An arginine sits on one of the helices of our target, a cyclase, whose sequence here may cover just one domain. Arginine gives a binder plenty to work with: a positive charge, hydrogen bond donors and a long stem to lean against.

The target sequence: MITLHIENTIADYDAWKAAFDRYDRARRDHHVLAYRISRPVDDPATVHIDLDFDTREDATAFVQVLEKIWQTPLSAGVSSTHAVPELRTLEEATAQPPLMSTPSPEAVQAMKANHAQVD

The starting binder, a 119-residue nanobody: QVQLVESGGGLVQAGGSLRLSCTASGRGVSTYDMAWFRQAPGKEREFLATVNWNGDSIYYMDSVKGRFTISRDKGKNTVYLQMDSLKPEDTAVYYCTAFSTDEDLKSYWGQGTQVTVSS

The predicted pose of the binder on its target:
């Protein structure tokens, strides 16, 4: 799994989120599997978005789509600067107590590591 | 190409109402989402409300929620902004925009209509 990391400078989160949500169809049509939105606790003017893709090709192609989205009136009205998007591999795990000798099926699925299989 | 014409602006007393309309013409406009923005002198454009192409998804910014109503005449390419309980801080040029949120990502702006709310 490949993650595209995006950072935007925004003035108003609710305005930005409303605009972001209007592009759900574009994300679906361009093979975004899931996304996460986070904000630095001490920097409310910055929003971080991670978009997940099956392939590097889909993630790379989406950078072009994203640049077009940023030029639309809706997006330009709610954000001012964009960091250069970055492709990342993601390893995800649950910090867990050792109450079991064998991981549960849910824990095995949560231990996905895509960084070793990208190459 | 798409053209947008706003109308219905004017001078109104605080607490009053106005109804803005925006008619889109051009190829493919029935598939575009529409939104209202405003810009007061010396300020950045402010997103207000949006409605998707078939009218089933609507969002309002908190600053206008409960006072403004966006609506769309299905198939007639006209969007409305009913503005009630107007305040002097609502004084601005109001802009309509039409845009796609799919693969072509095109967007268009109207020329704007002035709304002035006197105290």
């Amino acid at each position: 799994m490949i993650t595209l990391h995006i950072e935007n400078t925004i003035a108003d989160y609710d305005a930005w989120k409303a605009a972001f949500d209007r592009y759900d169809r574009a994300r679906r049509d361009h093979h975004v599997l899931a996304y996460r939105i986070s904000r630095p606790v001490d920097d409310p003017a910055t929003v971080h978005i991670d978009l997940d893709f099956d392939t590097r090709e889909d993630a790379t192609a989406f950078v072009q789509v994203l640049e077009k989205i940023w030029q639309t009136p809706l997006s330009a009205g709610v954000s001012s600067t964009h960091a250069v998007p970055e492709l990342r591999t993601l390893e995800e795990a649950t910090a867990q107590p050792p109450l079991m000798s064998t991981p549960s099926p849910e824990a095995v699925q949560a231990m996905k590591a895509n960084h070793a299989q990208v190459d | 190409q798409v053209q947008l014409v706003e109308s219905g602006g004017g001078l109104v007393q605080a607490g009053g109402s106005l109804r803005l309309s925006c008619t889109a013409s051009g190829r493919g406009v029935s598939t575009y989402d529409m939104a209202w923005f405003r810009q007061a002198p010396g300020k950045e454009r402010e997103f207000l409300a949006t409605v998707n192409w078939n009218g089933d998804s609507i969002y309002y910014m908190d600053s206008v929620k409960g006072r403004f109503t966006i609506s769309r005449d299905k198939g007639k390419n006209t969007v409305y902004l009913q503005m009630d309980s107007l305040k002097p801080e609502d004084t601005a040029v109001y802009y309509c925009t039409a845009f796609s949120t799919d693969e072509d990502l095109k967007s268009y702006w109207g020329q704007g209509t002035q709304v002035t709310v006197s105290s």

Every structure and binding outcome here is a prediction from computer models of the pair, with nothing measured. Each variant mutates the best binder so far, called the template. Numbering runs sequentially along each chain rather than following an antibody scheme.

## T101P

Thr101 lies in CDR3, the nanobody's third binding loop. Its contacts are unknown, because the starting binder can't be placed reliably on the target. How does T101P change affinity? It probably lowers it, and the template stays. Proline restricts the backbone and removes a hydroxyl, but this variant's placement is uncertain too, so contacts offer no explanation.

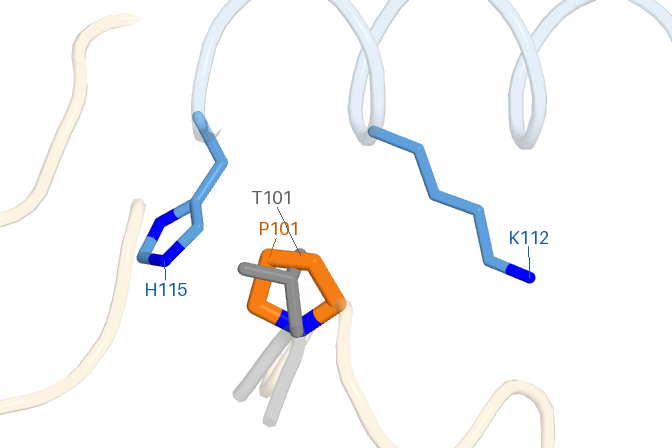
T101P near target Lys112 and His115, with the old binder overlaid on the new pose, the old side chain gray, the new one orange and target residues blue. Each close-up shows one of several predicted models, with close polar atoms joined by dashes; only those that persist from model to model count as bonds in the text.

## F99L

Phe99, also in CDR3, has no known partners yet. Would you keep F99L or drop it? Drop it, since predicted binding suffers. Leucine is still hydrophobic but lacks the aromatic ring. No dependable complex emerges to show why that matters.

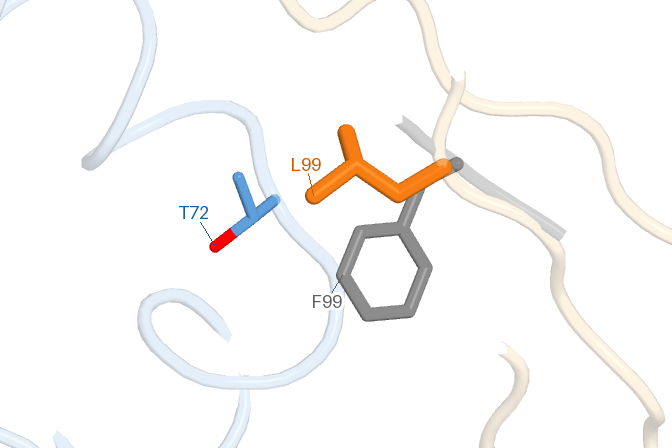
F99L near target Thr72, with the old binder overlaid on the new pose.

## T31S, T101P and S107D

This variant combines proline at 101 with a smaller side chain at 31 in CDR1 and an acid at 107 in CDR3. None of the old residues has established contacts. Does it outperform the template? No, it is predicted to bind worse. Its position on the target remains unsettled, and no single mutation can be blamed.

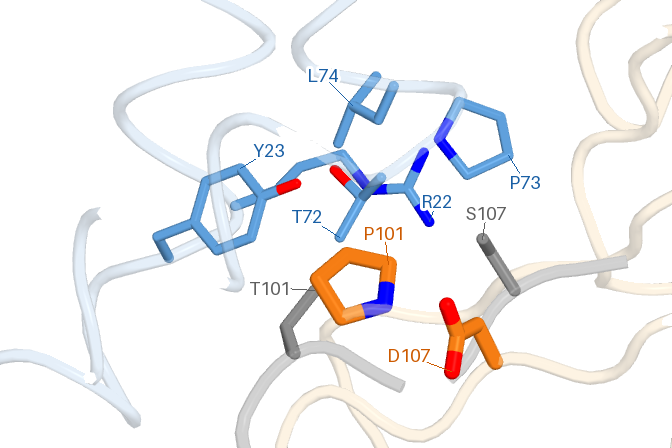
T101P and S107D with target Arg22, Tyr23, Thr72, Pro73 and Leu74.

## T101I, D102R and Y108D

Here CDR3, its contacts still unknown, takes a hydrophobic residue at 101, a charge reversal at 102 and an acid at 108. How would these change the interaction? They would probably weaken it. Again there is no trustworthy complex to interpret, and the starting sequence remains the template.

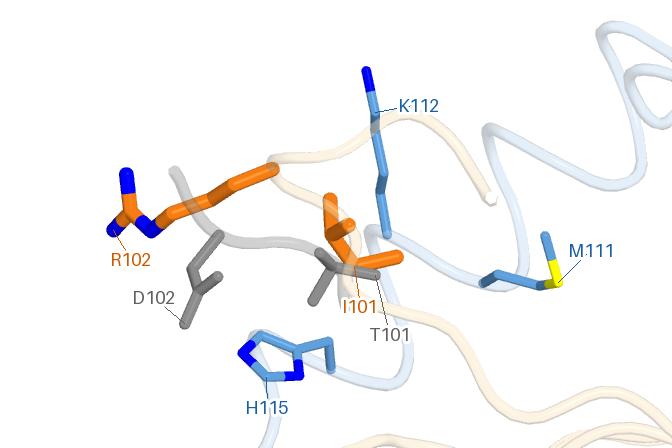
T101I and D102R near target Met111, Lys112 and His115, with the old binder overlaid on the new pose.

## F99D, D102T and K106E

These mutations redistribute charge along CDR3, replacing Phe99, Asp102 and Lys106, whose partners are unknown. What happens to recognition of the target? Predicted recognition improves greatly, and this becomes the template.

The binder now has a well-defined position. Its Glu106 forms a salt bridge with target Lys68, and its Thr102 rests against target Arg25. Its Asp99 only grazes target Tyr23, Thr72, Pro73 and Leu74. Reversing the charge at 106 plausibly removes repulsion between lysines, but the mutations arrive together and none can claim the gain.

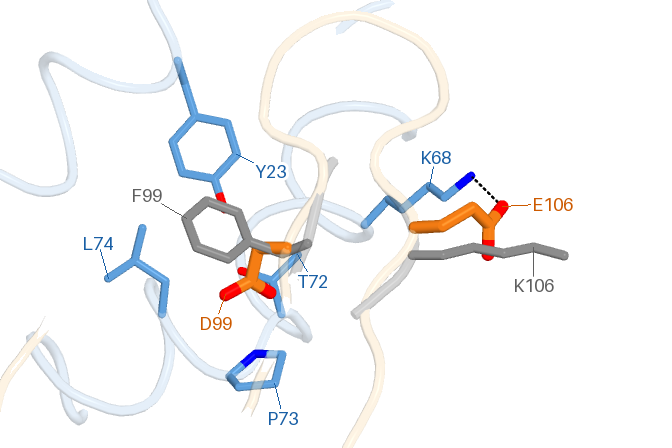
F99D and K106E with target Tyr23, Lys68, Thr72, Pro73 and Leu74.

## S57D

Ser57 in CDR2 hydrogen bonds to target Arg22 through both backbone and side chain. How does S57D change affinity? It probably raises it, and the mutation joins the template.

Asp57 keeps the backbone bond and forms a salt bridge with the arginine. That charge pairing seems to outweigh the loss of a hydrogen bond between binder Tyr59 and target Asp12.

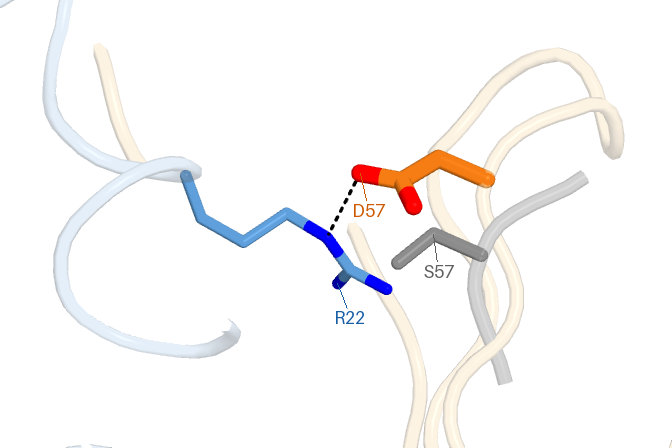
S57D beside target Arg22.

## D57S, T101D and S107D

Binder Asp57 pairs with target Arg22. Binder Thr101 hydrogen bonds to that arginine's backbone and nestles against it and target Tyr23, while binder Ser107 touches target Thr72 and Pro73. Would you keep a variant that restores Ser57 and puts aspartates at 101 and 107? Drop it, as predicted binding suffers badly.

The binder can no longer be placed reliably. Undoing S57D likely contributes, and the new acids may add to the cost.

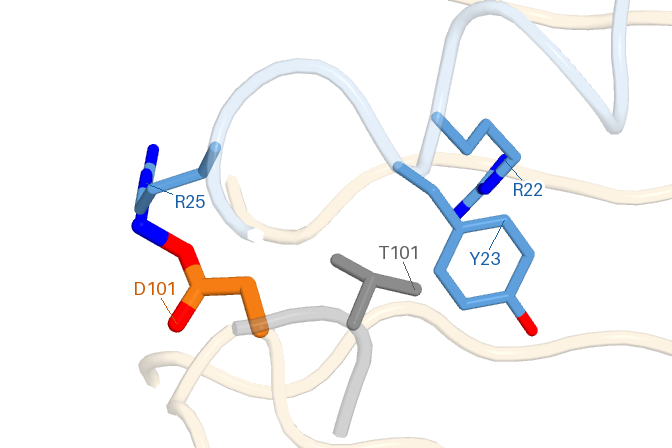
T101D with target Arg22, Tyr23 and Arg25.

## E103S

Glu103 in CDR3 makes no lasting contact with the target. Is it fair to say E103S beats the template? No, predicted binding is on par, so Glu103 stays. Serine only brushes target His30, which suggests that this position contributes little with either side chain.

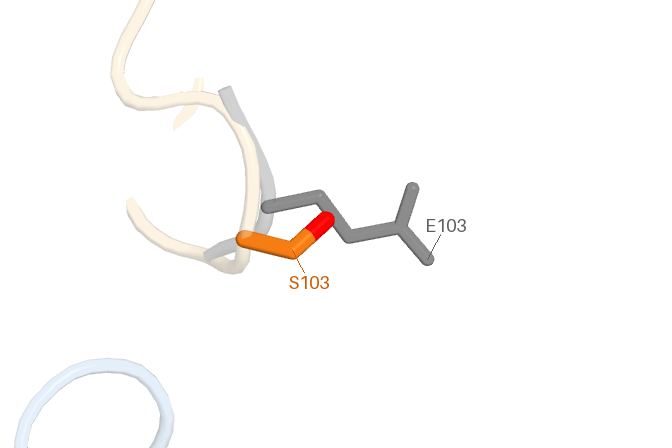
E103S, with no target residue close enough to draw.

## T97N

Thr97, at the base of CDR3, sits against target Pro73. How would T97N change the interaction? It is predicted to weaken it sharply, and the complex loses its defined arrangement. Asparagine is more polar and lacks threonine's methyl group, so it may fit poorly against the proline ring.

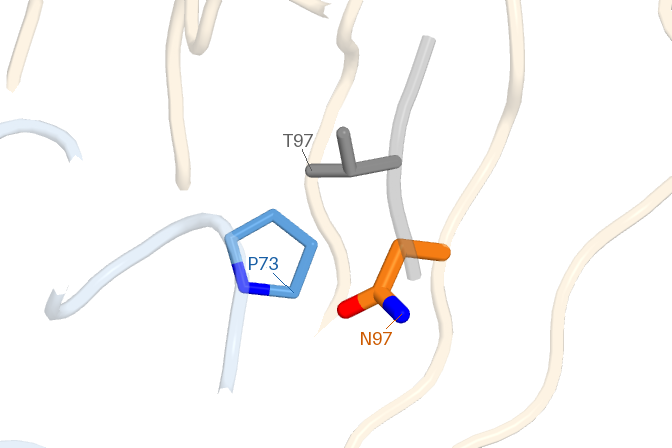
T97N beside target Pro73.

## Y59F, E106L and Y108R

Tyr59 in CDR2 lies across target Asp14, Ala15 and Ala18, hydrogen bonding to the Ala15 backbone. In CDR3, Glu106 pairs with target Lys68 and Tyr108 skims target Pro73. What do Y59F, E106L and Y108R do to recognition? It suffers heavily in the prediction.

Phe59 keeps the packing but lacks the hydrogen bond, and neither Leu106 nor Arg108 holds on to the target. Binder Phe37 and Phe47 gain contacts, but binder Asn52 leaves target Arg22 and binder Asp104 loses its backbone bond to target Lys68. The lost polar bonds could explain the drop, though no mutation is isolated.

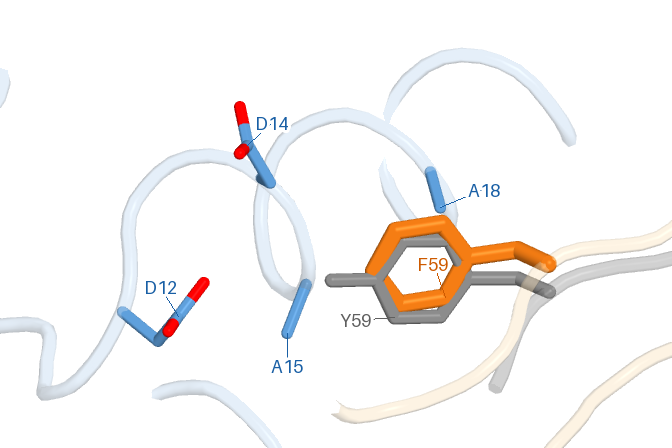
Y59F with target Asp12, Asp14, Ala15 and Ala18.

## L105Y

Leu105 in CDR3 tucks against target Tyr23, Lys68 and Ile69. How does L105Y change affinity? It probably leaves it about the same, so the template keeps leucine.

Tyrosine retains those contacts, reaches target Ala26 and Val65, and hydrogen bonds to target His30. Perhaps the cost of accommodating a larger, more polar group offsets what it adds.

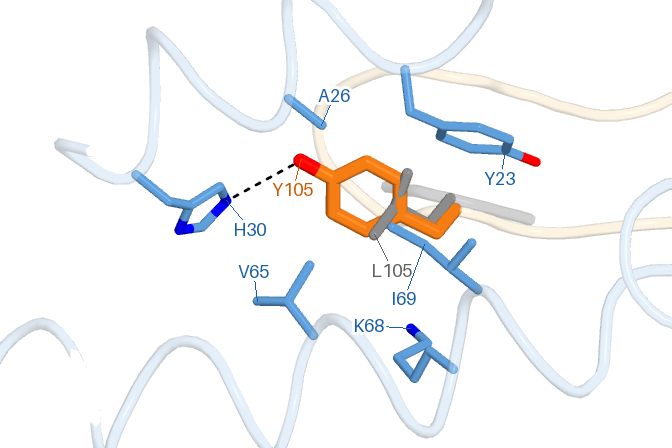
L105Y among target Tyr23, Ala26, His30, Val65, Lys68 and Ile69.

## M34R

Met34 in CDR1 has no consistent partner on the target. Is M34R one to keep? No, predicted binding suffers.

Arginine finds no partner either, and a new contact between binder Leu105 and target Val65 doesn't explain the decline. This position usually points into a nanobody's core, where a charge could unsettle the fold.

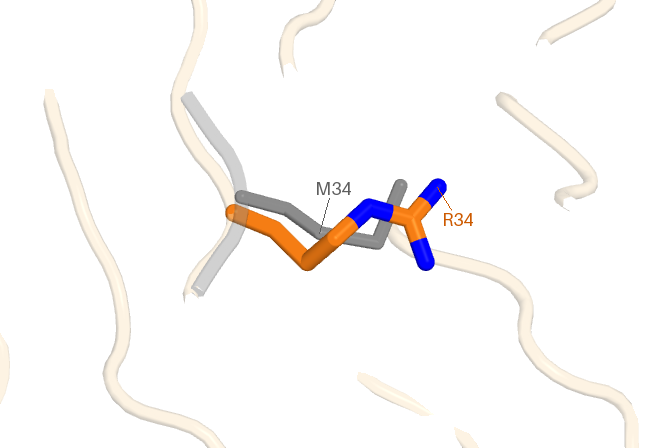
M34R, with no target residue in drawing range.

## G28T

Gly28, also in CDR1, doesn't steadily touch the target. Does G28T outperform the template? Yes, it is predicted to bind better and becomes the new template.

Thr28 doesn't engage the target either, so contacts can't account for the gain. Replacing a flexible glycine might steady the loop.

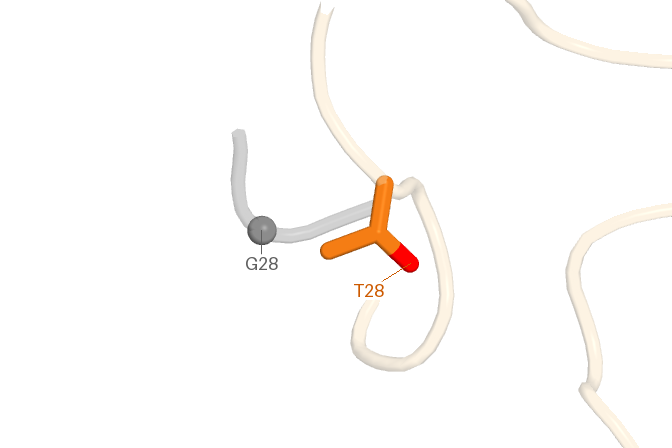
G28T, with the old binder overlaid on the new pose and no target residue near enough to draw.

## T97I

Isoleucine branches like threonine but is larger and wholly nonpolar. How would T97I, at the binder's contact with target Pro73, change the interaction? It would be expected to weaken it greatly.

Ile97 still meets the proline, but binder Phe47 loses target Gly77 and binder Thr50 loses target Leu74. The extra bulk may push the neighboring surfaces apart.

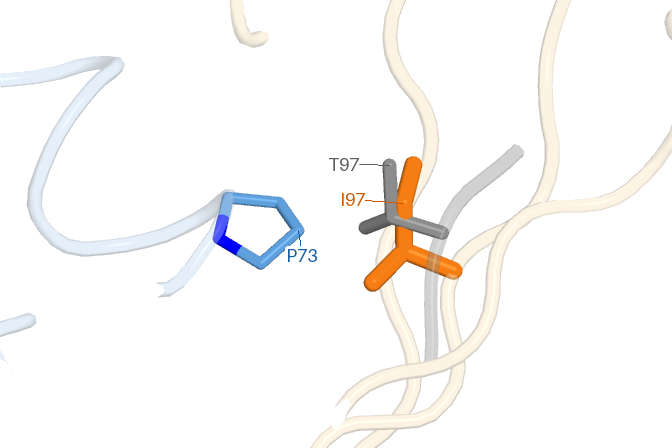
T97I beside target Pro73.

## D99F

Asp99 in CDR3 now rests on target Pro73, and D99F restores the starting residue. How does that affect recognition? Predicted recognition improves, and Phe99 returns to the template.

The ring contacts both Pro73 and Leu74 of the target, a nonpolar patch that likely suits it better than it suits an acid. This suggests that the earlier triple mutation owed its gain to D102T, K106E or both.

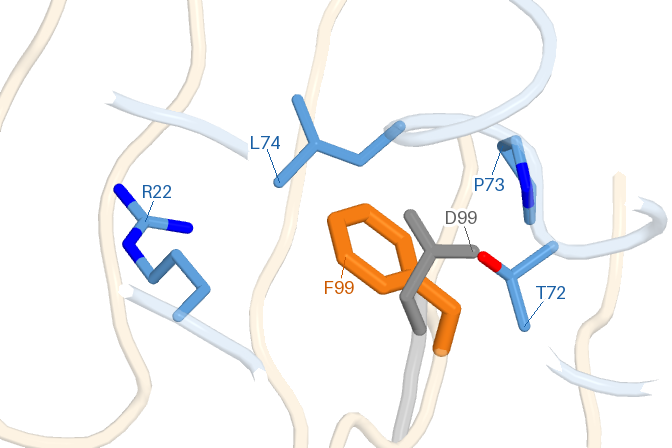
D99F with target Arg22, Thr72, Pro73 and Leu74.

## T97L

Binder Thr97 still leans on target Pro73, now with Phe99 alongside. Would you keep T97L or drop it? Drop it, because predicted binding falls steeply.

Leucine reaches target Leu74 as well as Pro73, and binder Tyr59 gains a bond to the backbone of target Asp14. However, the binder's framework loses ground: Phe37 parts from target Pro73 and Gly77, and Phe47 from target Gly77. As with isoleucine, a larger residue seems to disrupt the surrounding fit.

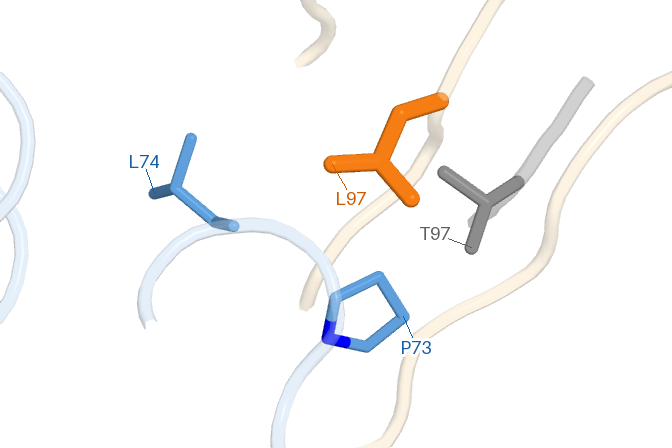
T97L with target Pro73 and Leu74.

## W53D, T101D and S107D

Trp53 in CDR2 has no regular target contact. Binder Thr101 engages target Arg22 and Tyr23, and binder Ser107 touches target Pro73. Does turning all three into aspartate beat the template? No, predicted binding is far worse, with no reliable placement.

T101D and S107D also appear together in an earlier steep loss, which casts suspicion on the pair without separating them.

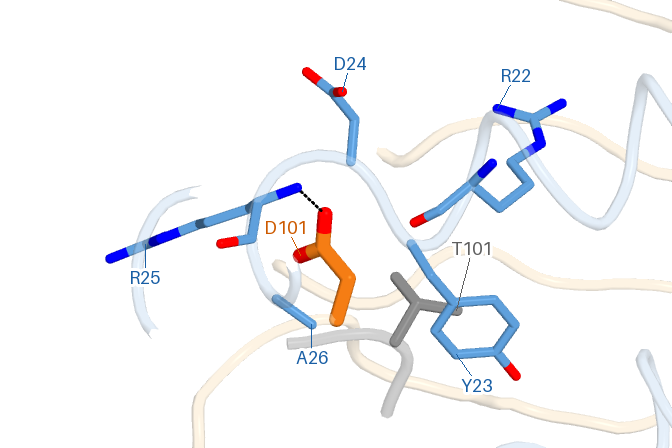
T101D in the triple variant, with target Arg22 through Ala26.

## T101D

Binder Thr101 hydrogen bonds to the backbone of target Arg22 and lies against it and target Tyr23. How would T101D alone change the interaction? It is predicted to weaken it severely.

Asp101 touches target Tyr23 and Arg25 but loses the hydrogen bond. Binder Asp33 also stops packing against target Arg22, and the framework contacts shift. A likely reason is that threonine's hydroxyl can donate a hydrogen bond to a backbone carbonyl, whereas charged aspartate cannot, however positive its surroundings.

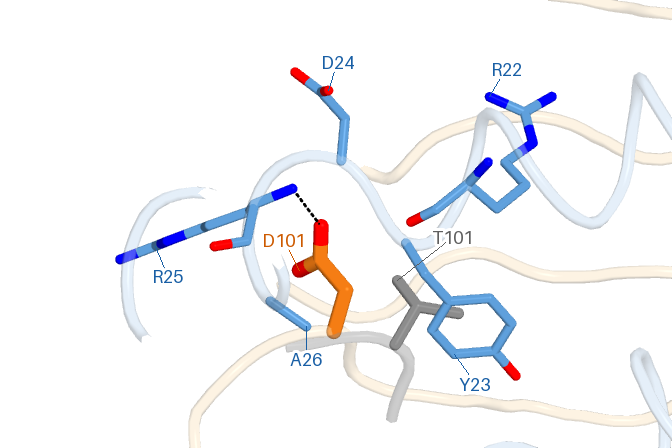
T101D alone, with target Arg22 through Ala26.

## E106Q

Binder Glu106 forms a salt bridge with target Lys68, and glutamine has nearly the same shape without the charge. What does E106Q do to recognition? Predicted recognition looks essentially the same, so Glu106 stays.

Gln106 has no stable partner, and binder Asp104 loses its backbone bond to the lysine. The salt bridge therefore seems dispensable. If K106E helps, it may do so mainly by removing a positive charge.

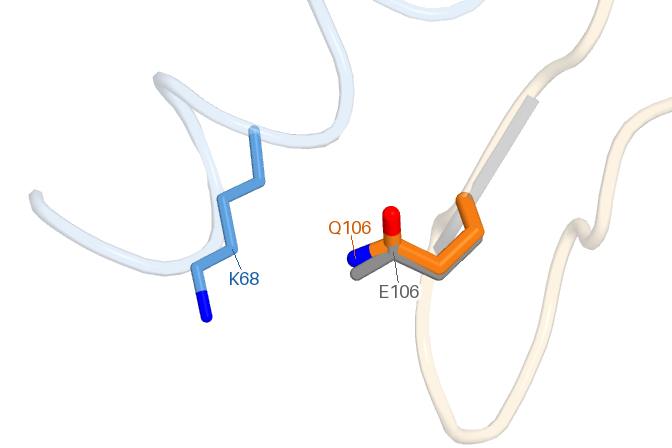
E106Q near target Lys68.

## What this target wants

The best design carries G28T, S57D, D102T and K106E. It has a confidently modeled interface and is predicted to bind far better than the start.

Its sequence: QVQLVESGGGLVQAGGSLRLSCTASGRTVSTYDMAWFRQAPGKEREFLATVNWNGDDIYYMDSVKGRFTISRDKGKNTVYLQMDSLKPEDTAVYYCTAFSTTEDLESYWGQGTQVTVSS

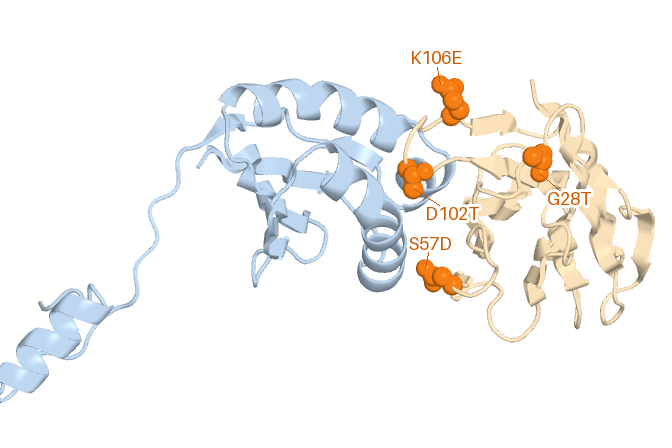
The final complex, with the target pale blue, the binder pale orange and side chains that differ from the start as orange spheres.

The predictions favor a binder that surrounds target Arg22. On the binder, Asp33 and Asp57 supply salt bridges, Thr50 adds a hydrogen bond, and Thr101 bonds to the arginine's backbone. Placement matters, since aspartate is favored at 57 and strongly disfavored at 101.

Around target Pro73, Leu74, Gly77 and Val78, they favor nonpolar packing from binder Phe37, Phe47, Phe99 and Trp109, though of these only position 99 is varied. Binder position 97 is best left as a compact threonine, because asparagine, isoleucine and leucine all carry large predicted penalties.

Elsewhere on the binder, Tyr59 covers target Ala15 and Thr102 meets target Arg25, but neither is tested alone. There is room for choice at 103 (glutamate or serine), 105 (leucine or tyrosine) and 106 (glutamate or glutamine). Away from the interface, threonine is favored over glycine at 28. The changes the predictions advise against most clearly are extra bulk at 97, aspartate at 99 or 101, and arginine at 34.